The target is acylphosphatase from Rosistilla.

Target sequence: MERIEVFYRGHVQGVGFRYNACEQADGLVVTGWVQNLPDRRVQMVAEGSVGDLKELLRRIDFSMSGNIRDKSVAWQAATGQLAPFQIKH

Starting nanobody (VHH), numbered sequentially like the target: QVQLQESGGGLVQAGGSLRLSCAASGIIFSRAWLAWYRQTPGKQRERIAIISPTGRTLYVDSVKGRFTISRDDAKNTMYLQMNSLIPEDTAVYYCNLWDNPPGGGQEFWGRGTQVTVSS

A model of the two together, with the target as the first chain:
Amino acid sequence: MERIEVFYRGHVQGVGFRYNACEQADGLVVTGWVQNLPDRRVQMVAEGSVGDLKELLRRIDFSMSGNIRDKSVAWQAATGQLAPFQIKH
Amino acid sequence: QVQLQESGGGLVQAGGSLRLSCAASGIIFSRAWLAWYRQTPGKQRERIAIISPTGRTLYVDSVKGRFTISRDDAKNTMYLQMNSLIPEDTAVYYCNLWDNPPGGGQEFWGRGTQVTVSS
């Protein structure tokens, strides 16, 4: 089990990004959250298997390709304690 | 109202097995995320296993290969099969349920059941 922290930049707020990210997590065993930041970025923190985390990243990249200008991804040790993947307000 | 009831705890020798059960009422069980936590005195409650609505699982390393979480949605019951028990597995075990993720759902807890592993 691993953890990613992802920051998305571009046209990512006010466009249904967080809702889309939760839809893309459907069927994956992923915990964590996605939230809008005050600096107009979107933060995603997710824990799960490497395979599920990579698949979540691929699904979001594909579904939001027109909106993402860039992203940063940091792989970290998992806590194992995050709630099921959801929007954080 | 949602209620969760654990059972199956008790005293067992090291190397032995136990099966914990958690019966739920007042909820649509098939859409819920279910988990087992454990707690030793003076420490924070730790999630050791989680199972998705579709039956996919994750475990912490300390129990992986020894413990198996499962669900029977027809009986509104979750299980934890605990094999190759060691004294370090001694804890209160709690049933946990999250309803309606990702929409910011609601979390429910059982009252806990004691598991004691003697050497």

All structures and binding outcomes here are computed predictions, not measurements.

What happens when the starting design, the first incumbent, receives I50N/Y59K/P101G? Predicted affinity is much lower, and the candidate cannot be placed reliably on the target. In the incumbent, CDR2 residues Ile50 and Tyr59 only graze the target's Thr31 and Met1, respectively, while Pro101 in CDR3 rests against its Pro84. Glycine removes that ring and may loosen the loop, but any of the edits could be responsible.

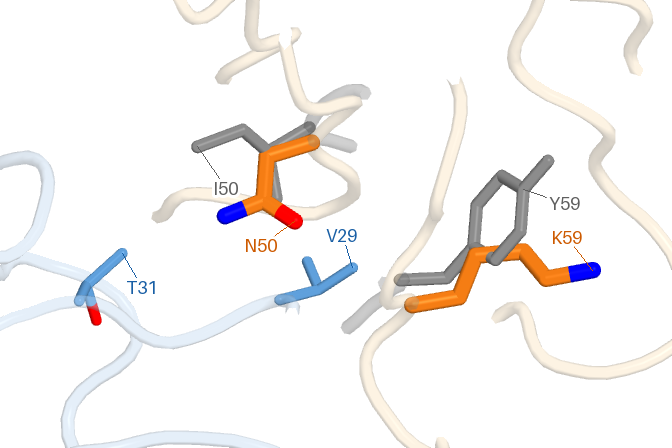
I50N and Y59K near the target's Val29 and Thr31, with old side chains gray, new ones orange and target residues blue. These views use one predicted model apiece and draw its polar contacts as dashes; some don't hold up in repeat predictions, and the text doesn't count them.

How does I50Y/Y59W/P102G fare? This candidate is predicted to bind far worse, with no dependable binding geometry. It enlarges the same lightly engaged CDR2 side chains and replaces Pro102, which skims the target's loop from Phe85 to Ile87. Crowding in CDR2 and extra flexibility in CDR3 are both plausible causes.

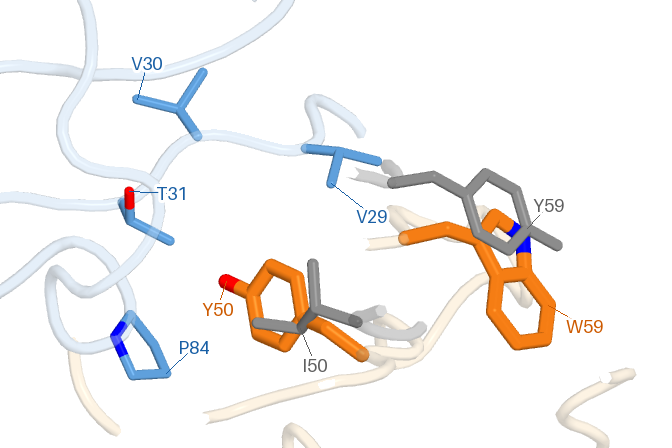
I50Y and Y59W with the target's Val29, Val30, Thr31 and Pro84.

What does T57R do alone? Predicted affinity is lower, and the docking becomes uncertain. The binder's Thr57, in CDR2, makes only glancing contact with the target's Val29. Arginine is longer and positively charged, but so faint an original contact does not explain the loss.

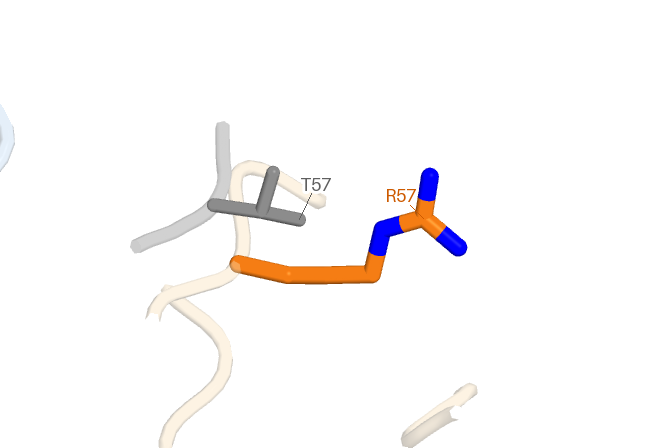
T57R, with no target residue close enough to be drawn.

What follows from W33M/I50Y/S52Y? The nanobody is predicted to bind much worse and has no settled position. Its Trp33, in CDR1, lies against the target's Val29 and Pro84, bridging a strand and a loop, whereas its Ser52 merely brushes Val29. Methionine gives up the broad ring while the tyrosines add bulk nearby, and these effects cannot be separated.

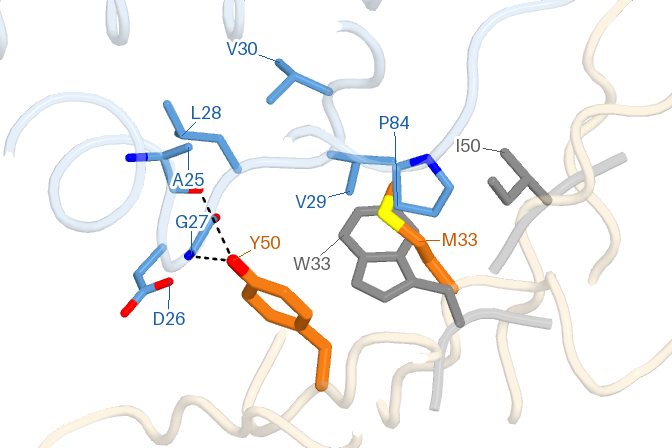
W33M and I50Y beside the target's Ala25 to Val30 and Pro84.

What about W33Q by itself? Predicted affinity is far lower, and no reliable complex emerges. Here the loss belongs to one position. The target's Val29 and Pro84 offer nonpolar surfaces that suit the flat face of tryptophan, and a smaller, flexible, polar glutamine probably cannot cover them.

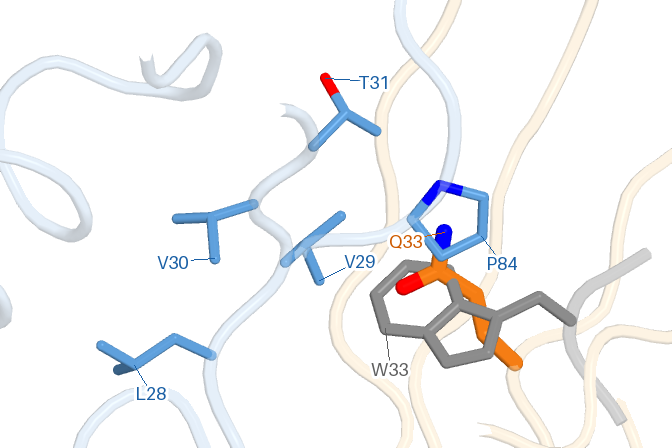
W33Q with the target's Leu28 to Thr31 and Pro84.

How does the binder respond to R56F/L58F/P102V? It is predicted to bind far worse, and its placement is unresolved. Arg56 in CDR2 normally forms a salt bridge with the target's Asp52, hydrogen-bonds to the backbone of Gly27 and leans on Val29, which the binder's Leu58 also contacts. Phenylalanine can make neither polar link, a likely cost, although the other edits may contribute.

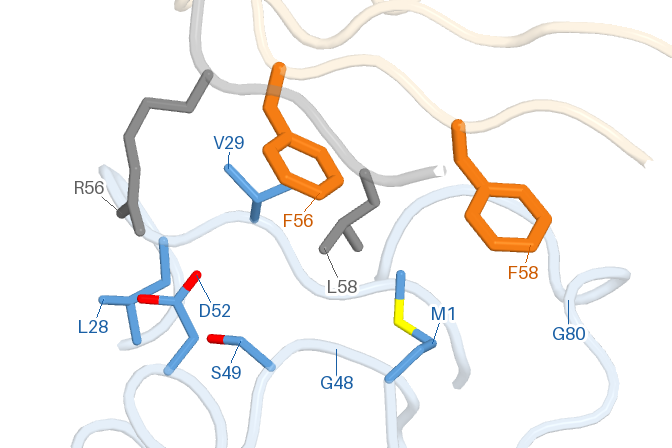
R56F and L58F near the target's Met1, Leu28, Val29 and Asp52.

What is the effect of R56T alone? Predicted affinity is lower, with no trustworthy pose. Threonine is uncharged and much shorter than arginine, so it cannot preserve the salt bridge to the target's Asp52 and is unlikely to reach the Gly27 backbone. This suggests that reach and charge both help at binder position 56.

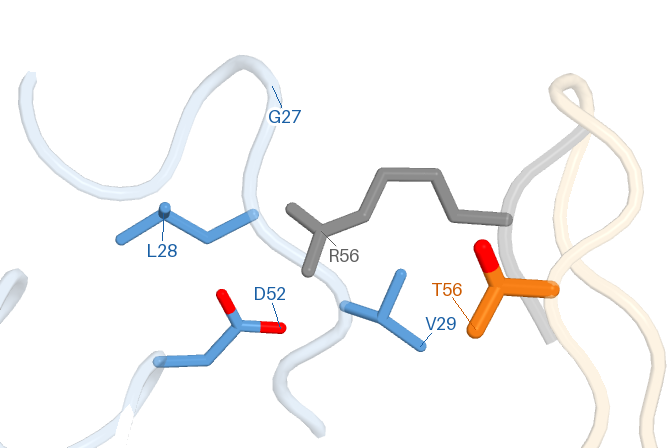
R56T with the target's Gly27, Leu28, Val29 and Asp52.

Where does I50F leave the design? The candidate is predicted to bind worse, although it still has a defined pose. While the binder's Ile50 hardly reaches the target's Thr31, Phe50 presses against both Thr31 and Pro84. The contacts do not account for the decline, which shows that touching more of the target need not improve a prediction.

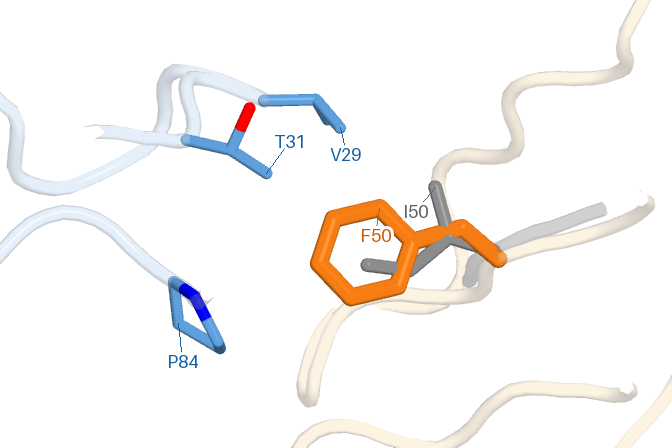
I50F beside the target's Val29, Thr31 and Pro84.

What comes of L58V? Predicted affinity is much lower, and the binding mode is no longer clear. The binder's Leu58 sits against the target's Val29. Valine is also nonpolar, but it is shorter and branches right next to the backbone, so it may lack the reach or shape for that contact.

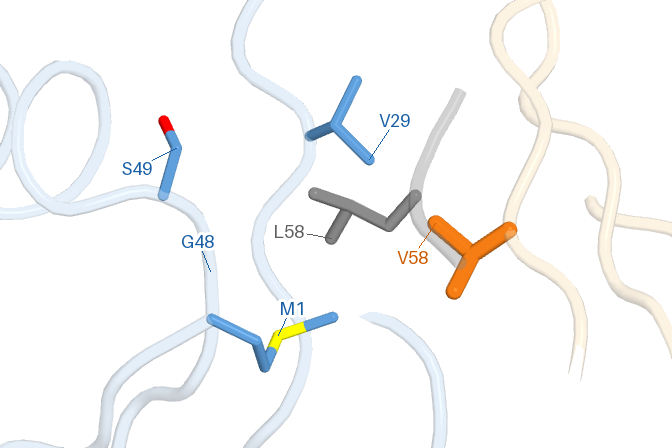
L58V near the target's Met1, Val29, Gly48 and Ser49.

How does G103D compare? Predicted affinity is higher, and this candidate becomes the incumbent. Gly103 in CDR3 has no consistent contact, whereas Asp103 hydrogen-bonds to the target's Tyr19 and His89 and nestles against both, as well as Ile87. A carboxylate is well suited to accept hydrogen bonds from tyrosine and histidine.

Elsewhere in CDR3, Trp98 adds the target's Gln86 to its contacts with Ala83 and Pro84. The binder's Pro102 gains a backbone-to-backbone hydrogen bond with Ile87 and now meets Cys22, though its neighbour Pro101 no longer holds steadily to Pro84. The aspartate appears to reseat the loop.

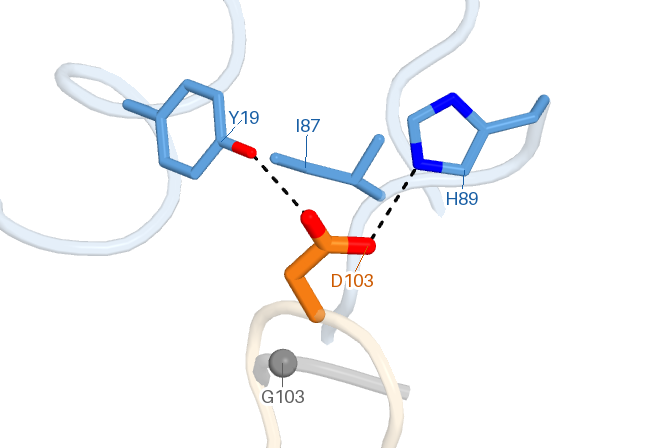
G103D with the target's Tyr19, Ile87 and His89.

With Asp103 in the incumbent, what does R56T/W98Y/D103M do? The result is predicted to bind far worse. The binder's Thr56 still touches the target's Val29 but loses the links to Gly27 and Asp52. Met103 drops the aspartate's hydrogen bonds and only grazes Tyr19, while Tyr98 keeps the same partners as tryptophan.

The binder's Pro101 returns to Pro84, but its framework residue Arg47 loses its hold on the target's Gly80 and Gln81. The missing polar bonds probably matter, though the cost cannot be divided among the edits.

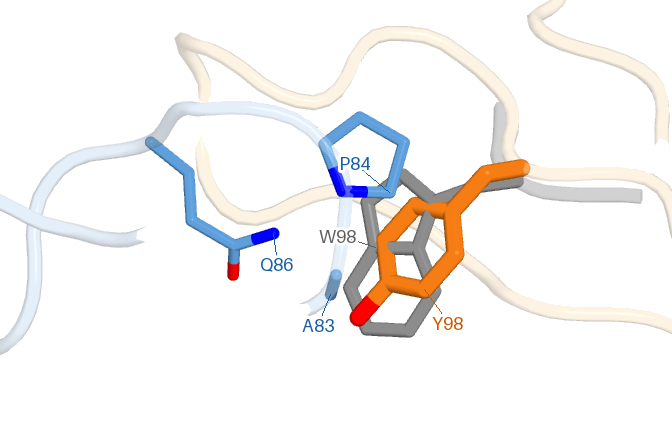
W98Y with the target's Ala83, Pro84 and Gln86.

What happens with L58I/P101R/P102G? Predicted affinity is far lower, and the nanobody cannot be docked with confidence. Isoleucine branches early, as valine does, and may fit poorly against the target's Val29. CDR3 also loses its prolines, including Pro102, which contacts the target's Cys22 and Ile87. A more flexible loop is therefore another possible explanation.

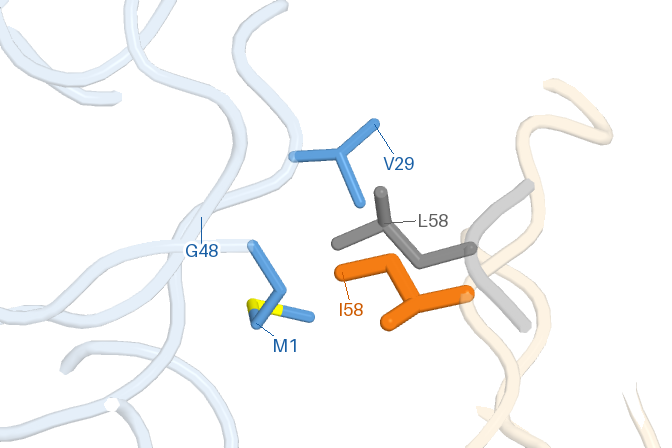
L58I near the target's Met1, Val29 and Gly48.

And what of S52A/L58Q/P102Y? This candidate is predicted to bind better and takes over as the incumbent, with Asp103 retained. The binder's Ala52, like the serine, only brushes the target's Val29. Gln58 keeps leucine's contact with Val29 and adds a hydrogen bond to its backbone, as a long side chain with an amide tip can.

In CDR3, Tyr102 preserves the contact with the target's Cys22 and the backbone bond to Ile87, and adds a hydrogen bond to the Cys22 backbone. The binder's Pro101 also settles against Pro84 again. Either new hydrogen bond could help, but this candidate isolates neither.

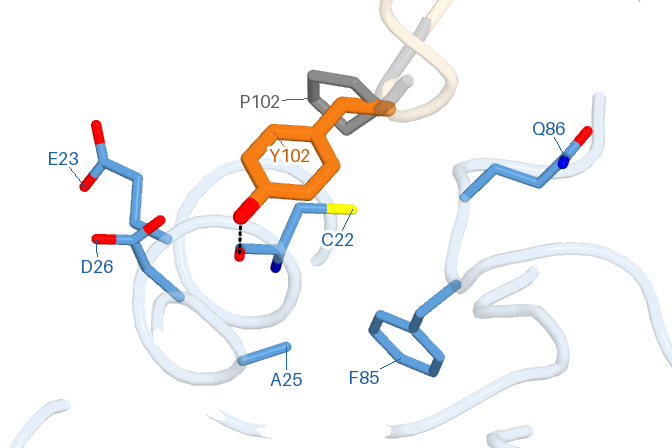
P102Y with the target's Cys22, Glu23, Ala25, Asp26, Phe85 and Gln86.

What does W33L do to this incumbent? Predicted affinity is much lower, and a credible pose is lacking. Unlike glutamine, leucine keeps binder position 33 nonpolar, so hydrophobicity alone seems insufficient. Spanning the target's Val29 and Pro84 probably takes the breadth of the tryptophan ring.

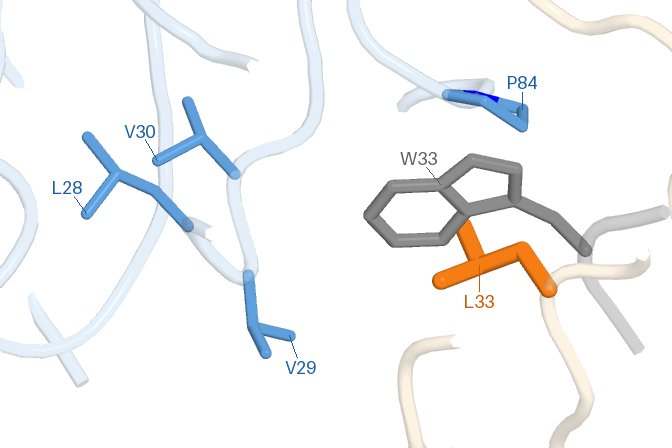
W33L with the target's Leu28, Val29, Val30 and Pro84.

How does Y102I turn out? Predicted affinity is about the same, so the incumbent stays. The binder's Ile102 rests on the target's Cys22 but lacks the hydrogen bonds to the Cys22 and Ile87 backbones, while its Gln58 picks up a contact with Met1. Those bonds appear dispensable here, which cautions against crediting the tyrosine hydroxyl for the earlier gain.

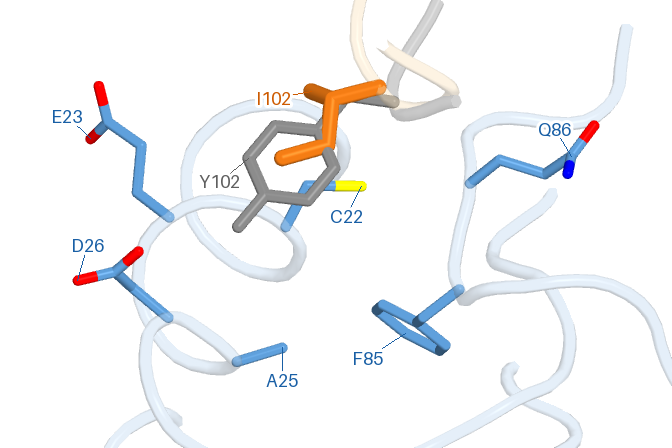
Y102I near the target's Cys22, Glu23, Asp26, Phe85 and Gln86.

What about Y102W? The candidate is predicted to bind about equally well, and Tyr102 is kept. The binder's Trp102 spreads over the target's Cys22, Glu23 and Asp26 and retains the backbone bond to Ile87, but makes no hydrogen bond to Cys22. Contact with Cys22 is common to all of these comparably performing side chains, and the extra coverage brings no evident benefit.

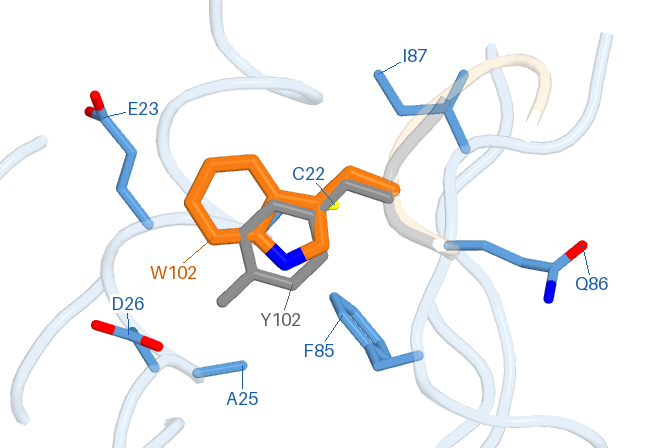
Y102W with the target's Cys22, Glu23, Asp26 and Ile87 among the residues shown.

What results from T54N/W98Y/P101Y? Predicted affinity is far lower. In CDR2, Asn54 turns threonine's faint contact with the target's Gly27 into a hydrogen bond to its backbone. The binder's Tyr98 stays on Ala83 and Pro84 and hydrogen-bonds to Gln86, and its Asn100 gains a bond to the Phe85 backbone.

However, the binder's Tyr101 finds no stable partner where proline met Pro84, its Arg47 releases Gln81, and its Tyr102 loses the bond to Cys22. The new bonds evidently do not compensate. Both candidates containing W98Y loosen Arg47's grip, but neither tests that edit alone.

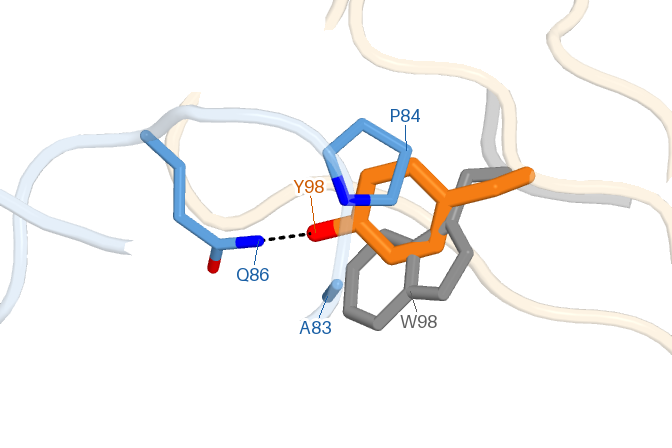
W98Y beside the target's Ala83, Pro84 and Gln86.

The best design overall is thus the incumbent carrying S52A/L58Q/P102Y/G103D. It is predicted to bind far better than the starting nanobody, and its interface is modelled with confidence.

Final sequence: QVQLQESGGGLVQAGGSLRLSCAASGIIFSRAWLAWYRQTPGKQRERIAIIAPTGRTQYVDSVKGRFTISRDDAKNTMYLQMNSLIPEDTAVYYCNLWDNPYDGGQEFWGRGTQVTVSS

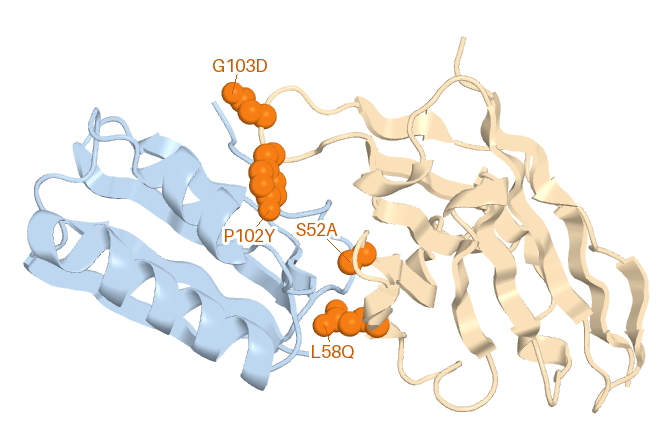
The final complex, with the target pale blue, the binder pale orange and side chains that differ from the start as orange spheres.

The predictions favor a binder that covers the target's Val29 and Pro84 and secures the surroundings with polar bonds. Binder position 33 calls for the broad ring of tryptophan, and position 56 for a long, positive arginine that reaches the target's Asp52 and Gly27. At position 58, leucine or glutamine lies along Val29, with glutamine also bonding to its backbone.

Along the target's C-terminal loop, the favored design keeps the binder's Arg47 against Gly80 to Leu82, its Trp98 over Ala83, Pro84 and Gln86, and its Pro101 on Pro84, although none of these is tested alone. Aspartate at binder position 103 gives the clearest single gain. In the final model it rests on the target's Ile87 and hydrogen-bonds to His89, without the Tyr19 contact seen earlier. Binder position 102 is more forgiving, with tyrosine, isoleucine and tryptophan all fitting against the target's Cys22.

In the binder, the predictions argue against smaller side chains at 33 or 56, early branching at 58, aromatic bulk at 50 and arginine at 57. Glycine at 101 or 102 also appears only in candidates predicted to bind much worse, though always alongside other edits. Added contacts alone are a poor guide, especially when established ones are lost.